# Fitting a nanobody to HesB

The starting design is a nanobody that leans on its CDR2 loop to hold HesB, an iron-sulfur cluster assembly protein from Bacilli. Every structure and binding outcome here comes from computation, and nothing has been measured.

Target sequence: MNITNEAIDFMKDALVEEEIKSVRICTEAGCCGPTLGLIVAAPEATDDVKDFNGLTFAVANDAEAMAENVTLDVESTEDGVSLVLRGLQQTC

Starting nanobody: EVQLVESGGGLVQPGGSLRLSCAASGGTISNINIGWFRQAPGKEREFVAAIKPRFGLKAYADSVKGRFTISADNSKNTAYLQMNSLKPEDTAVYYCAKRRRGRAEDWGQGTLVTVSS

The predicted pose of the binder on its target:
Amino acid sequence: MNITNEAIDFMKDALVEEEIKSVRICTEAGCCGPTLGLIVAAPEATDDVKDFNGLTFAVANDAEAMAENVTLDVESTEDGVSLVLRGLQQTC
Amino acid sequence: EVQLVESGGGLVQPGGSLRLSCAASGGTISNINIGWFRQAPGKEREFVAAIKPRFGLKAYADSVKGRFTISADNSKNTAYLQMNSLKPEDTAVYYCAKRRRGRAEDWGQGTLVTVSS
């Protein structure tokens, strides 16, 4: 899983108010089948853990296949900047 | 000013599922942080789950982690709490509220969830 520098900085801003300064990428049920969720949580023992300039980022073992070619990026809209998952396969 | 209204509560058997809705009006949910809280009889109100829709960032209480999923649908201006594998200890009045600097604001009437045989 890849993360752009813009997304790293954006995620750090999102965590300013949080006690836990790490994010887990987990599989979640979505409206169109399994998807990825970003959870404020400490890494678990089997996670693939990376550090990006002080952002701890953990990919859960069951999410590794889905996240393999996914990029966490930012996208500008009229309402401001939002985080997006690019390359995530969806059937909806 | 954004206003939030809960719905979707009911009676469900242990092991069952239920989806709560938190409908917003007077503004878009993409600009606010939303939390679900619950209060069982004789207990203090406790945090359940939260979402920051702009970031797609979620948080869960340990007691519901893996069983509950929070989401937001911007097209319907509604946040959802999907509750699976329900237990009797999940019985409570559930509230959605705006979160600001870790504080919950503008509580509604809530929606009752009863998990019982």

Residues are numbered sequentially along each chain, without an antibody numbering scheme.

CDR2 lies between a target helix and the neighbouring strands. The binder's Lys52 and Phe55 face the helix, Arg54 reaches toward the target's Asp79 loop, and Leu57 sits among hydrophobic side chains. Lys58 runs alongside a target strand, and the framework's Tyr60 hydrogen-bonds to the target's Glu28 and rests against Ile39. Each variant is made from the current lead and compared with it.

## Along CDR2

The first mutation is Lys58Tyr. The lysine forms a salt bridge with the target's Glu28, leans on Ile39, and makes backbone hydrogen bonds with Leu38 and Val40. According to the prediction, the mutation makes the binder far worse at holding the target. No reliable pose emerges. Tyrosine could keep the backbone bonds, so the lost charge or added bulk is the likelier problem.

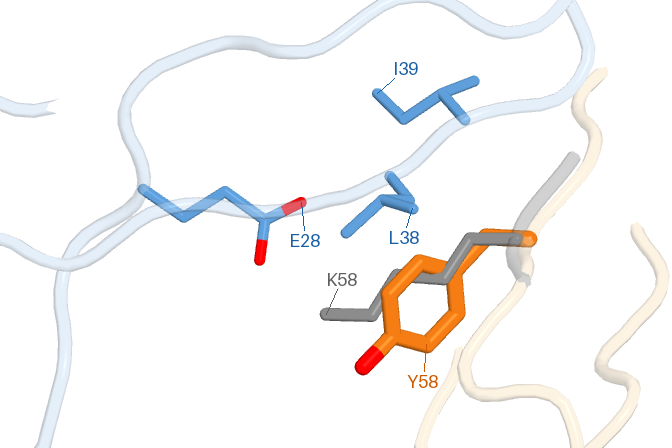
Lys58Tyr near the target's Glu28, Leu38 and Ile39, with the old side chain gray, the new one orange and target residues blue. The close-ups each come from a single predicted structure, whose polar contacts are dashed; the description keeps to bonds found in a majority of the models.

Leu57Tyr replaces a leucine nestled among the target's Met11, Ala14, Val23, Leu38 and Val40. Predicted binding is greatly diminished. The model cannot place this binder with confidence, perhaps because a large, polar-tipped ring fits that greasy pocket poorly.

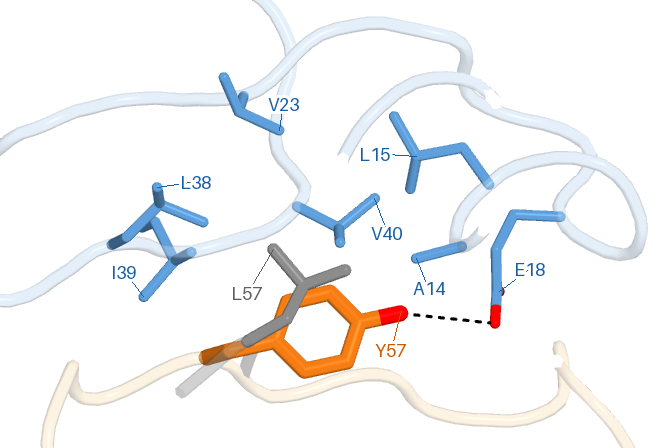
Leu57Tyr with the target's Ala14, Val23, Leu38 and Val40.

Arg54Asn shortens a residue that touches the target's Phe10 and hydrogen-bonds to the backbone of Asp79, Val81 and Leu83. Computed affinity worsens. Asparagine only grazes Val81, Ser82 and Leu83, and the binder's Lys58 loses its packing against Glu28 and Ile39. Arginine's reach and hydrogen-bond donors probably help seat the loop.

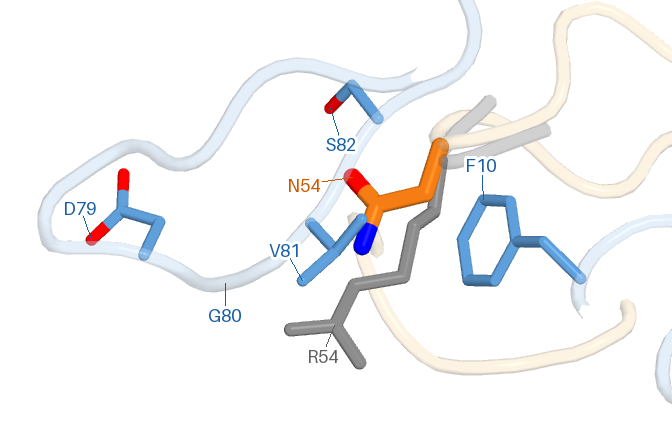
Arg54Asn beside the target's Phe10, Asp79 and Val81.

Arg54Met changes the same arginine, together with Phe55Leu, whose original ring lies against the target's Phe10 and Ala14. In silico, affinity falls far below that of the current lead, and the pose becomes uncertain. Hydrogen-bond donors and an aromatic ring disappear together, so neither loss can be singled out.

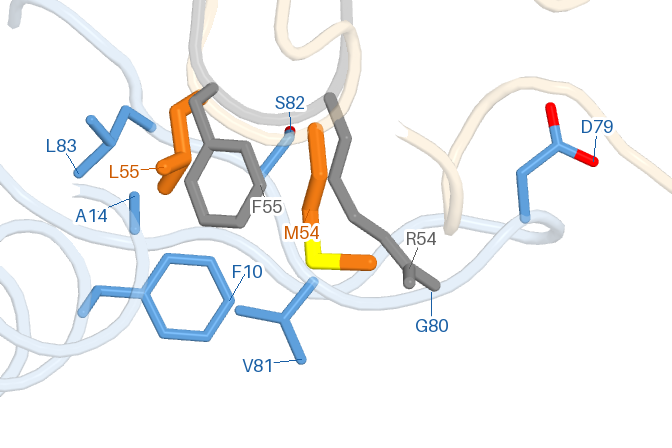
Arg54Met and Phe55Leu with the target's Phe10, Ala14, Asp79 and Val81.

Gly56Leu adds a side chain where glycine just brushes the target's Leu38. Modelled binding is improved, and this variant becomes the current lead. Leucine settles against the target's Leu83, Val84 and Leu85, although the binder's Arg54 loses touch with Phe10. Covering that hydrophobic strand likely outweighs the loss.

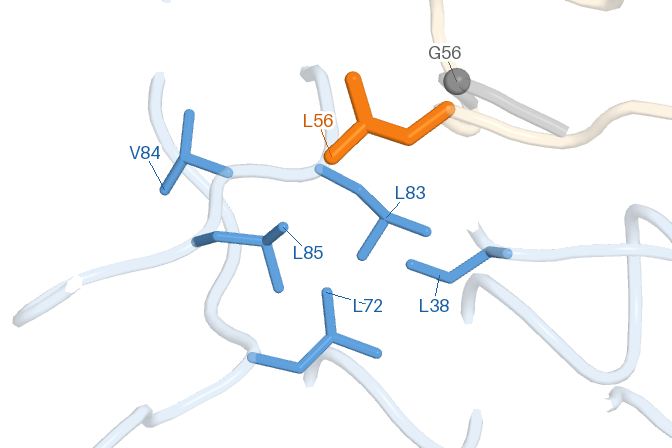
Gly56Leu beside the target's Leu38, Leu83, Val84 and Leu85.

## CDR3 and the acidic loop

Gly102Arg alters a CDR3 glycine that skims the target's Glu17. The mutation is predicted neither to help nor to hurt appreciably, and the lead stays. Arginine forms a salt bridge with Glu19, but an exposed charge pair may gain little over being surrounded by water.

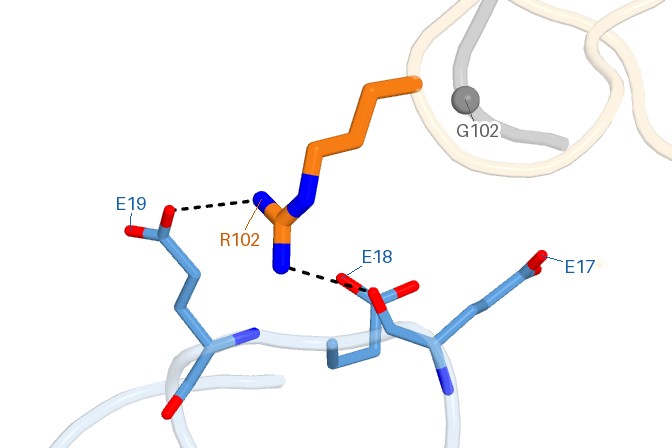
Gly102Arg near the target's Glu17, Glu18 and Glu19.

## The helix face and the pocket beside it

Phe55Leu now comes alone. In the current lead, the phenylalanine touches the target's Phe10, Ala14 and Leu83. The prediction makes this binder far worse at holding the target. Leucine reaches the same residues, so contact partners do not explain the drop. A broad, flat ring may simply cover this surface better.

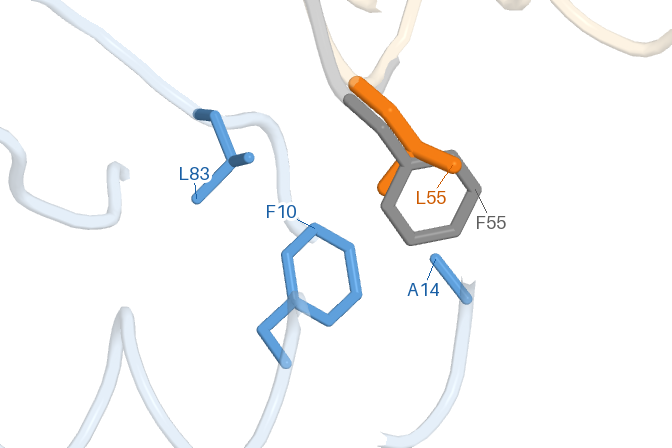
Phe55Leu against the target's Phe10, Ala14 and Leu83.

Phe55Tyr adds a hydroxyl to that ring. Predicted binding is preserved, and the lead is unchanged. Tyrosine keeps the contacts with the target's Phe10, Ala14 and Leu83, supporting the idea that the aromatic ring is what counts.

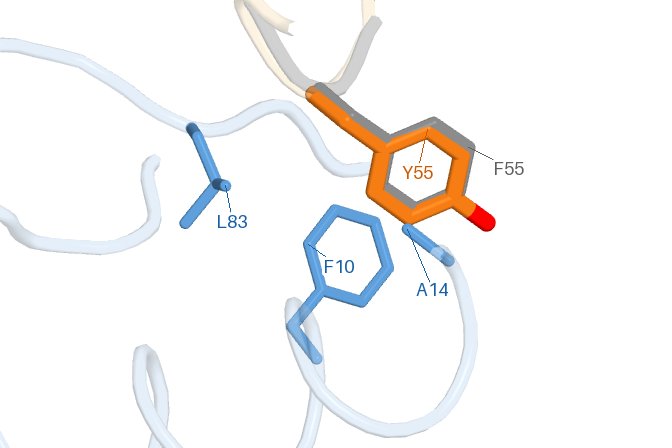
Phe55Tyr against the target's Phe10, Ala14 and Leu83.

The next variant pairs Lys52Ala with Phe55Leu. Besides the ring on the helix, this removes a lysine that hydrogen-bonds to the backbone of the target's Ala14 and forms a salt bridge with Glu18. Computed affinity worsens sharply. Ala52 makes no lasting contact, Leu55 misses Leu83, and the binder's Leu57, Lys58 and Tyr60 shed contacts, though Leu56 gains a backbone bond to Leu38. Since Phe55Leu is costly alone, the alanine's share is unclear.

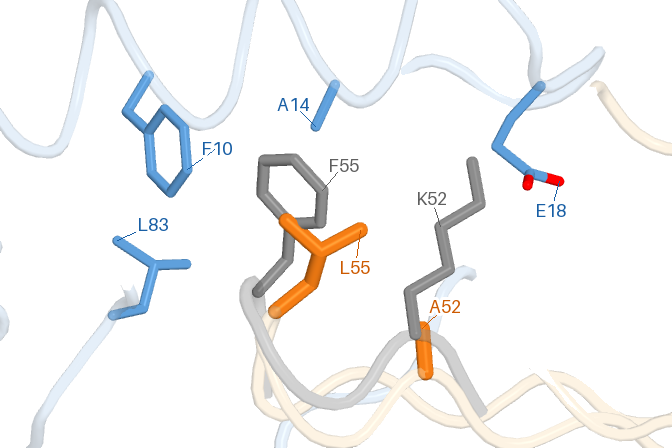
Lys52Ala and Phe55Leu with the target's Phe10, Ala14, Glu18 and Leu83.

Lys52Ser changes only the lysine linked to the target's Ala14 and Glu18. In silico, affinity declines steeply relative to the current lead. No dependable pose is found, plausibly because serine has neither the length nor the charge to maintain those links.

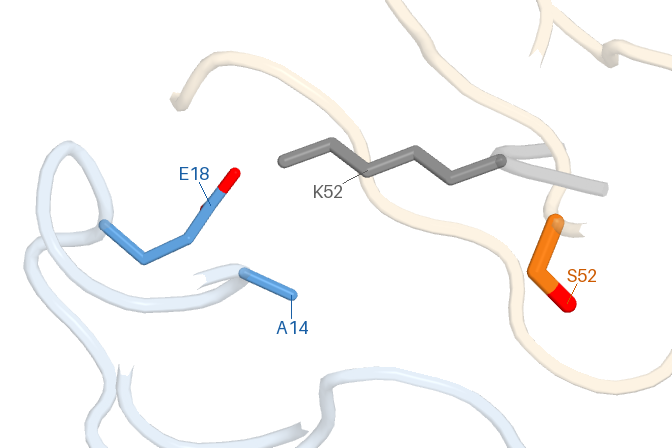
Lys52Ser near the target's Ala14 and Glu18.

Leu56Pro and Leu57Ser replace the leucine on the target's Leu83–Leu85 strand and the one contacting Met11, Val23, Leu38 and Val40. Modelled binding is severely impaired, with no convincing placement of the binder. Proline restricts the backbone and serine gives up hydrophobic bulk, and either could be responsible.

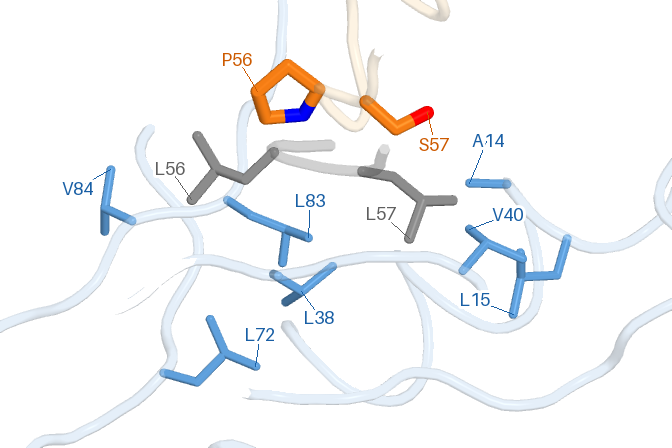
Leu56Pro and Leu57Ser with the target's Leu38, Val40, Leu83 and Val84.

Leu57Phe puts a nonpolar ring in place of that pocket leucine. It is predicted to hurt binding badly. Phenylalanine retains the leucine's partners and adds the target's Ala14 and Leu15, so extra contact does not ensure a better fit. Taken with the tyrosine result, this suggests the pocket is the wrong size or shape for a ring.

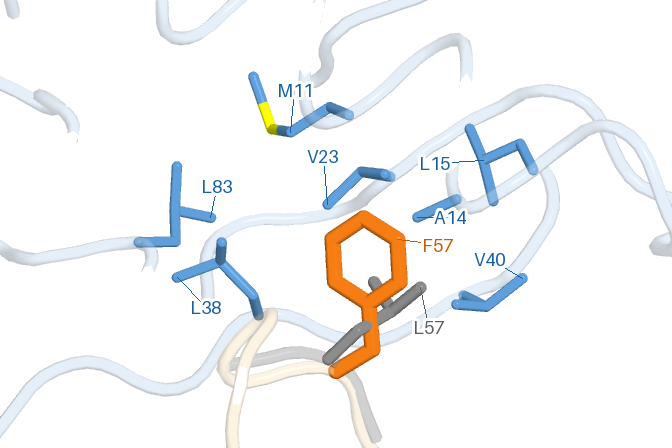
Leu57Phe among the target's Met11, Ala14, Leu15, Val23, Leu38 and Val40.

## Around the rim

Thr28Lys and Ser30Leu change CDR1 residues that each make only glancing contact with the target's Asp79. According to the prediction, the pair makes the binder better at holding the target, and both join Leu56 in the current lead. Lys28 forms a salt bridge with Asp79, and Leu30 rests against the same residue. The binder's Arg54 also gains contact with Phe10 and Ser82 and a hydrogen bond to the Asp79 backbone. The pair may steady this target loop, but neither mutation can be credited separately.

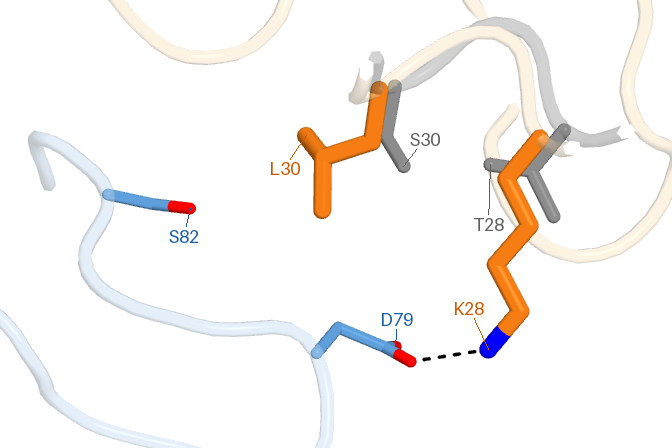
Thr28Lys and Ser30Leu near the target's Asp79 and Ser82.

Gly102His revisits the glycine at the fringe of the target's Glu17. Predicted binding is about the same, so the lead stands. Histidine finds no consistent partner, which probably explains its lack of effect.

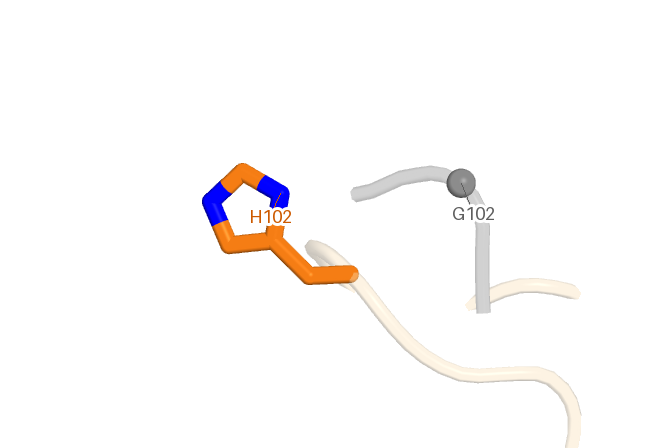
Gly102His, with the old binder laid onto the new pose and no target residue close enough to be drawn.

Leu30Tyr comes with Arg101Lys. The leucine contacts the target's Asp79, while the CDR3 arginine has a backbone hydrogen bond with Glu17. Computed affinity worsens. Tyr30 hydrogen-bonds to Ser82 instead of touching Asp79, and Lys101 only skims Glu17. The binder's Phe55 loses Leu83, while Lys58 gains packing against Glu28. The new contacts apparently fail to repay the losses, though the responsible mutation is unclear.

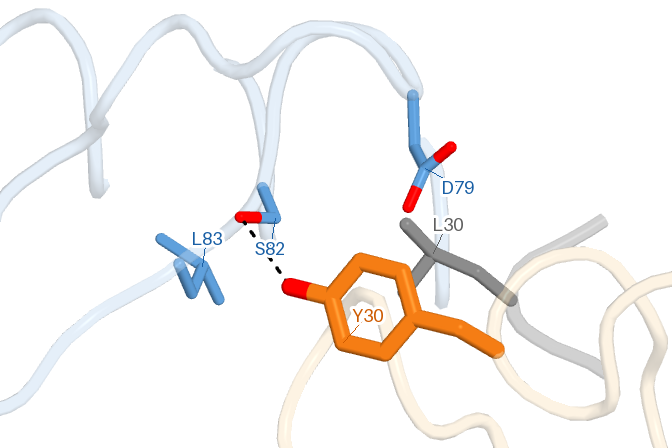
Leu30Tyr near the target's Asp79, Ser82 and Leu83.

## Between the helix and the loops

Lys52Arg and Phe55Gly alter the link to the target's Ala14 and Glu18 and the ring against Phe10, Ala14 and Leu83. In silico, affinity drops far below that of the current lead. Arg52 keeps the lysine's interactions, but Gly55 has no stable contact. The binder's Leu56 and Leu57 pick up some packing, while Arg54 loses Phe10 and its bonds to Val81 and Leu83. The missing ring is the likelier cause, although arginine is not tested alone.

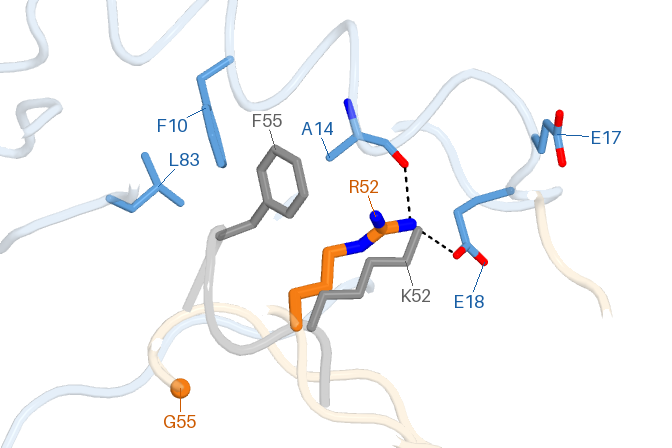
Lys52Arg and Phe55Gly with the target's Phe10, Ala14, Glu18 and Leu83.

Gly102Arg returns, now on the lead with the altered CDR1, again replacing slight contact with the target's Glu17. Modelled binding is preserved, and glycine stays. This time arginine has no persistent partner, suggesting that its earlier salt bridge was incidental.

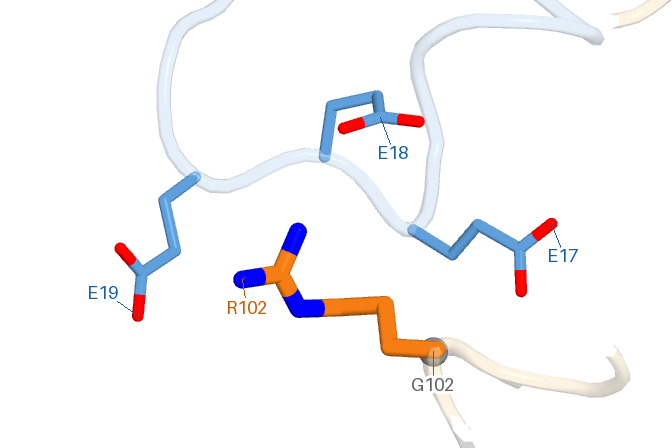
Gly102Arg near the target's Glu17, Glu18 and Glu19.

Leu30Phe and Phe55Leu swap the side chain touching the target's Asp79 with the one on Phe10, Ala14 and Leu83. The combination is predicted to hurt binding greatly. Phe30 makes no steady contact, while Leu55 keeps the ring's partners. The binder's Arg54 trades packing against Phe10 for Asp79, and Leu57 loses Met11. Phe55Leu could account for the drop by itself.

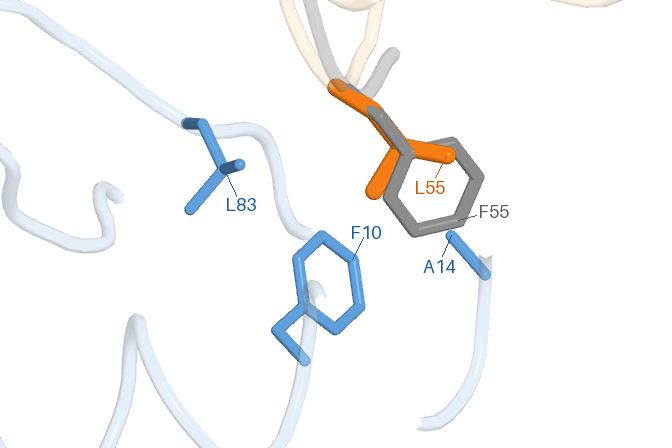
Phe55Leu against the target's Phe10, Ala14 and Leu83.

Arg101Tyr replaces the arginine that has a backbone hydrogen bond with the target's Glu17. The prediction leaves the binder about as good at holding the target, and the lead is retained. Tyrosine only brushes Glu17, so that bond probably contributes little.

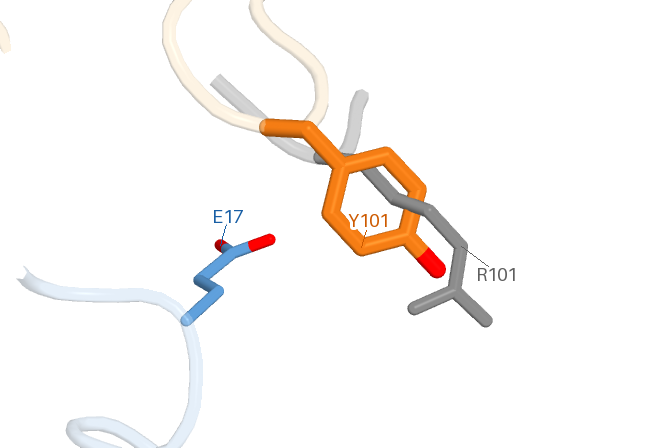
Arg101Tyr beside the target's Glu17.

## What HesB wants from a binder

The best design carries Thr28Lys, Ser30Leu and Gly56Leu. It is predicted to bind far better than the start, with a confidently modelled interface.

Final nanobody: EVQLVESGGGLVQPGGSLRLSCAASGGKILNINIGWFRQAPGKEREFVAAIKPRFLLKAYADSVKGRFTISADNSKNTAYLQMNSLKPEDTAVYYCAKRRRGRAEDWGQGTLVTVSS

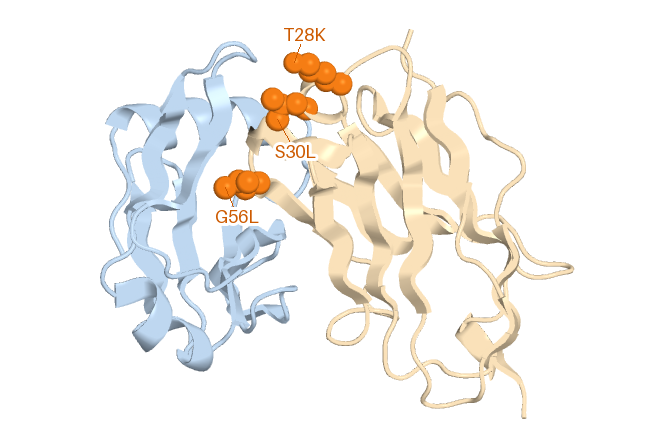
The final complex, with the target pale blue, the binder pale orange and the side chains that differ from the start as orange spheres.

The predictions favor a hydrophobic CDR2 centre: phenylalanine or tyrosine at binder position 55 against the target's Phe10, leucine at 56 on the Leu83 strand, and leucine at 57 in the pocket lined by Met11, Val23, Leu38 and Val40.

Around that centre, they favor long, positively charged side chains. The binder's Lys52 meets the target's Glu18, Lys58 meets Glu28, and Arg54 reaches the backbone around Asp79. In CDR1, Lys28 and Leu30 together suit Asp79, while CDR3 positions 101 and 102 show little preference in the single mutations tried.

The predictions argue against losing the ring at 55, putting one at 57 or 58, or shortening 52 or 54 to a small polar residue. On this surface, the fit of a side chain appears to matter more than how many neighbours it touches.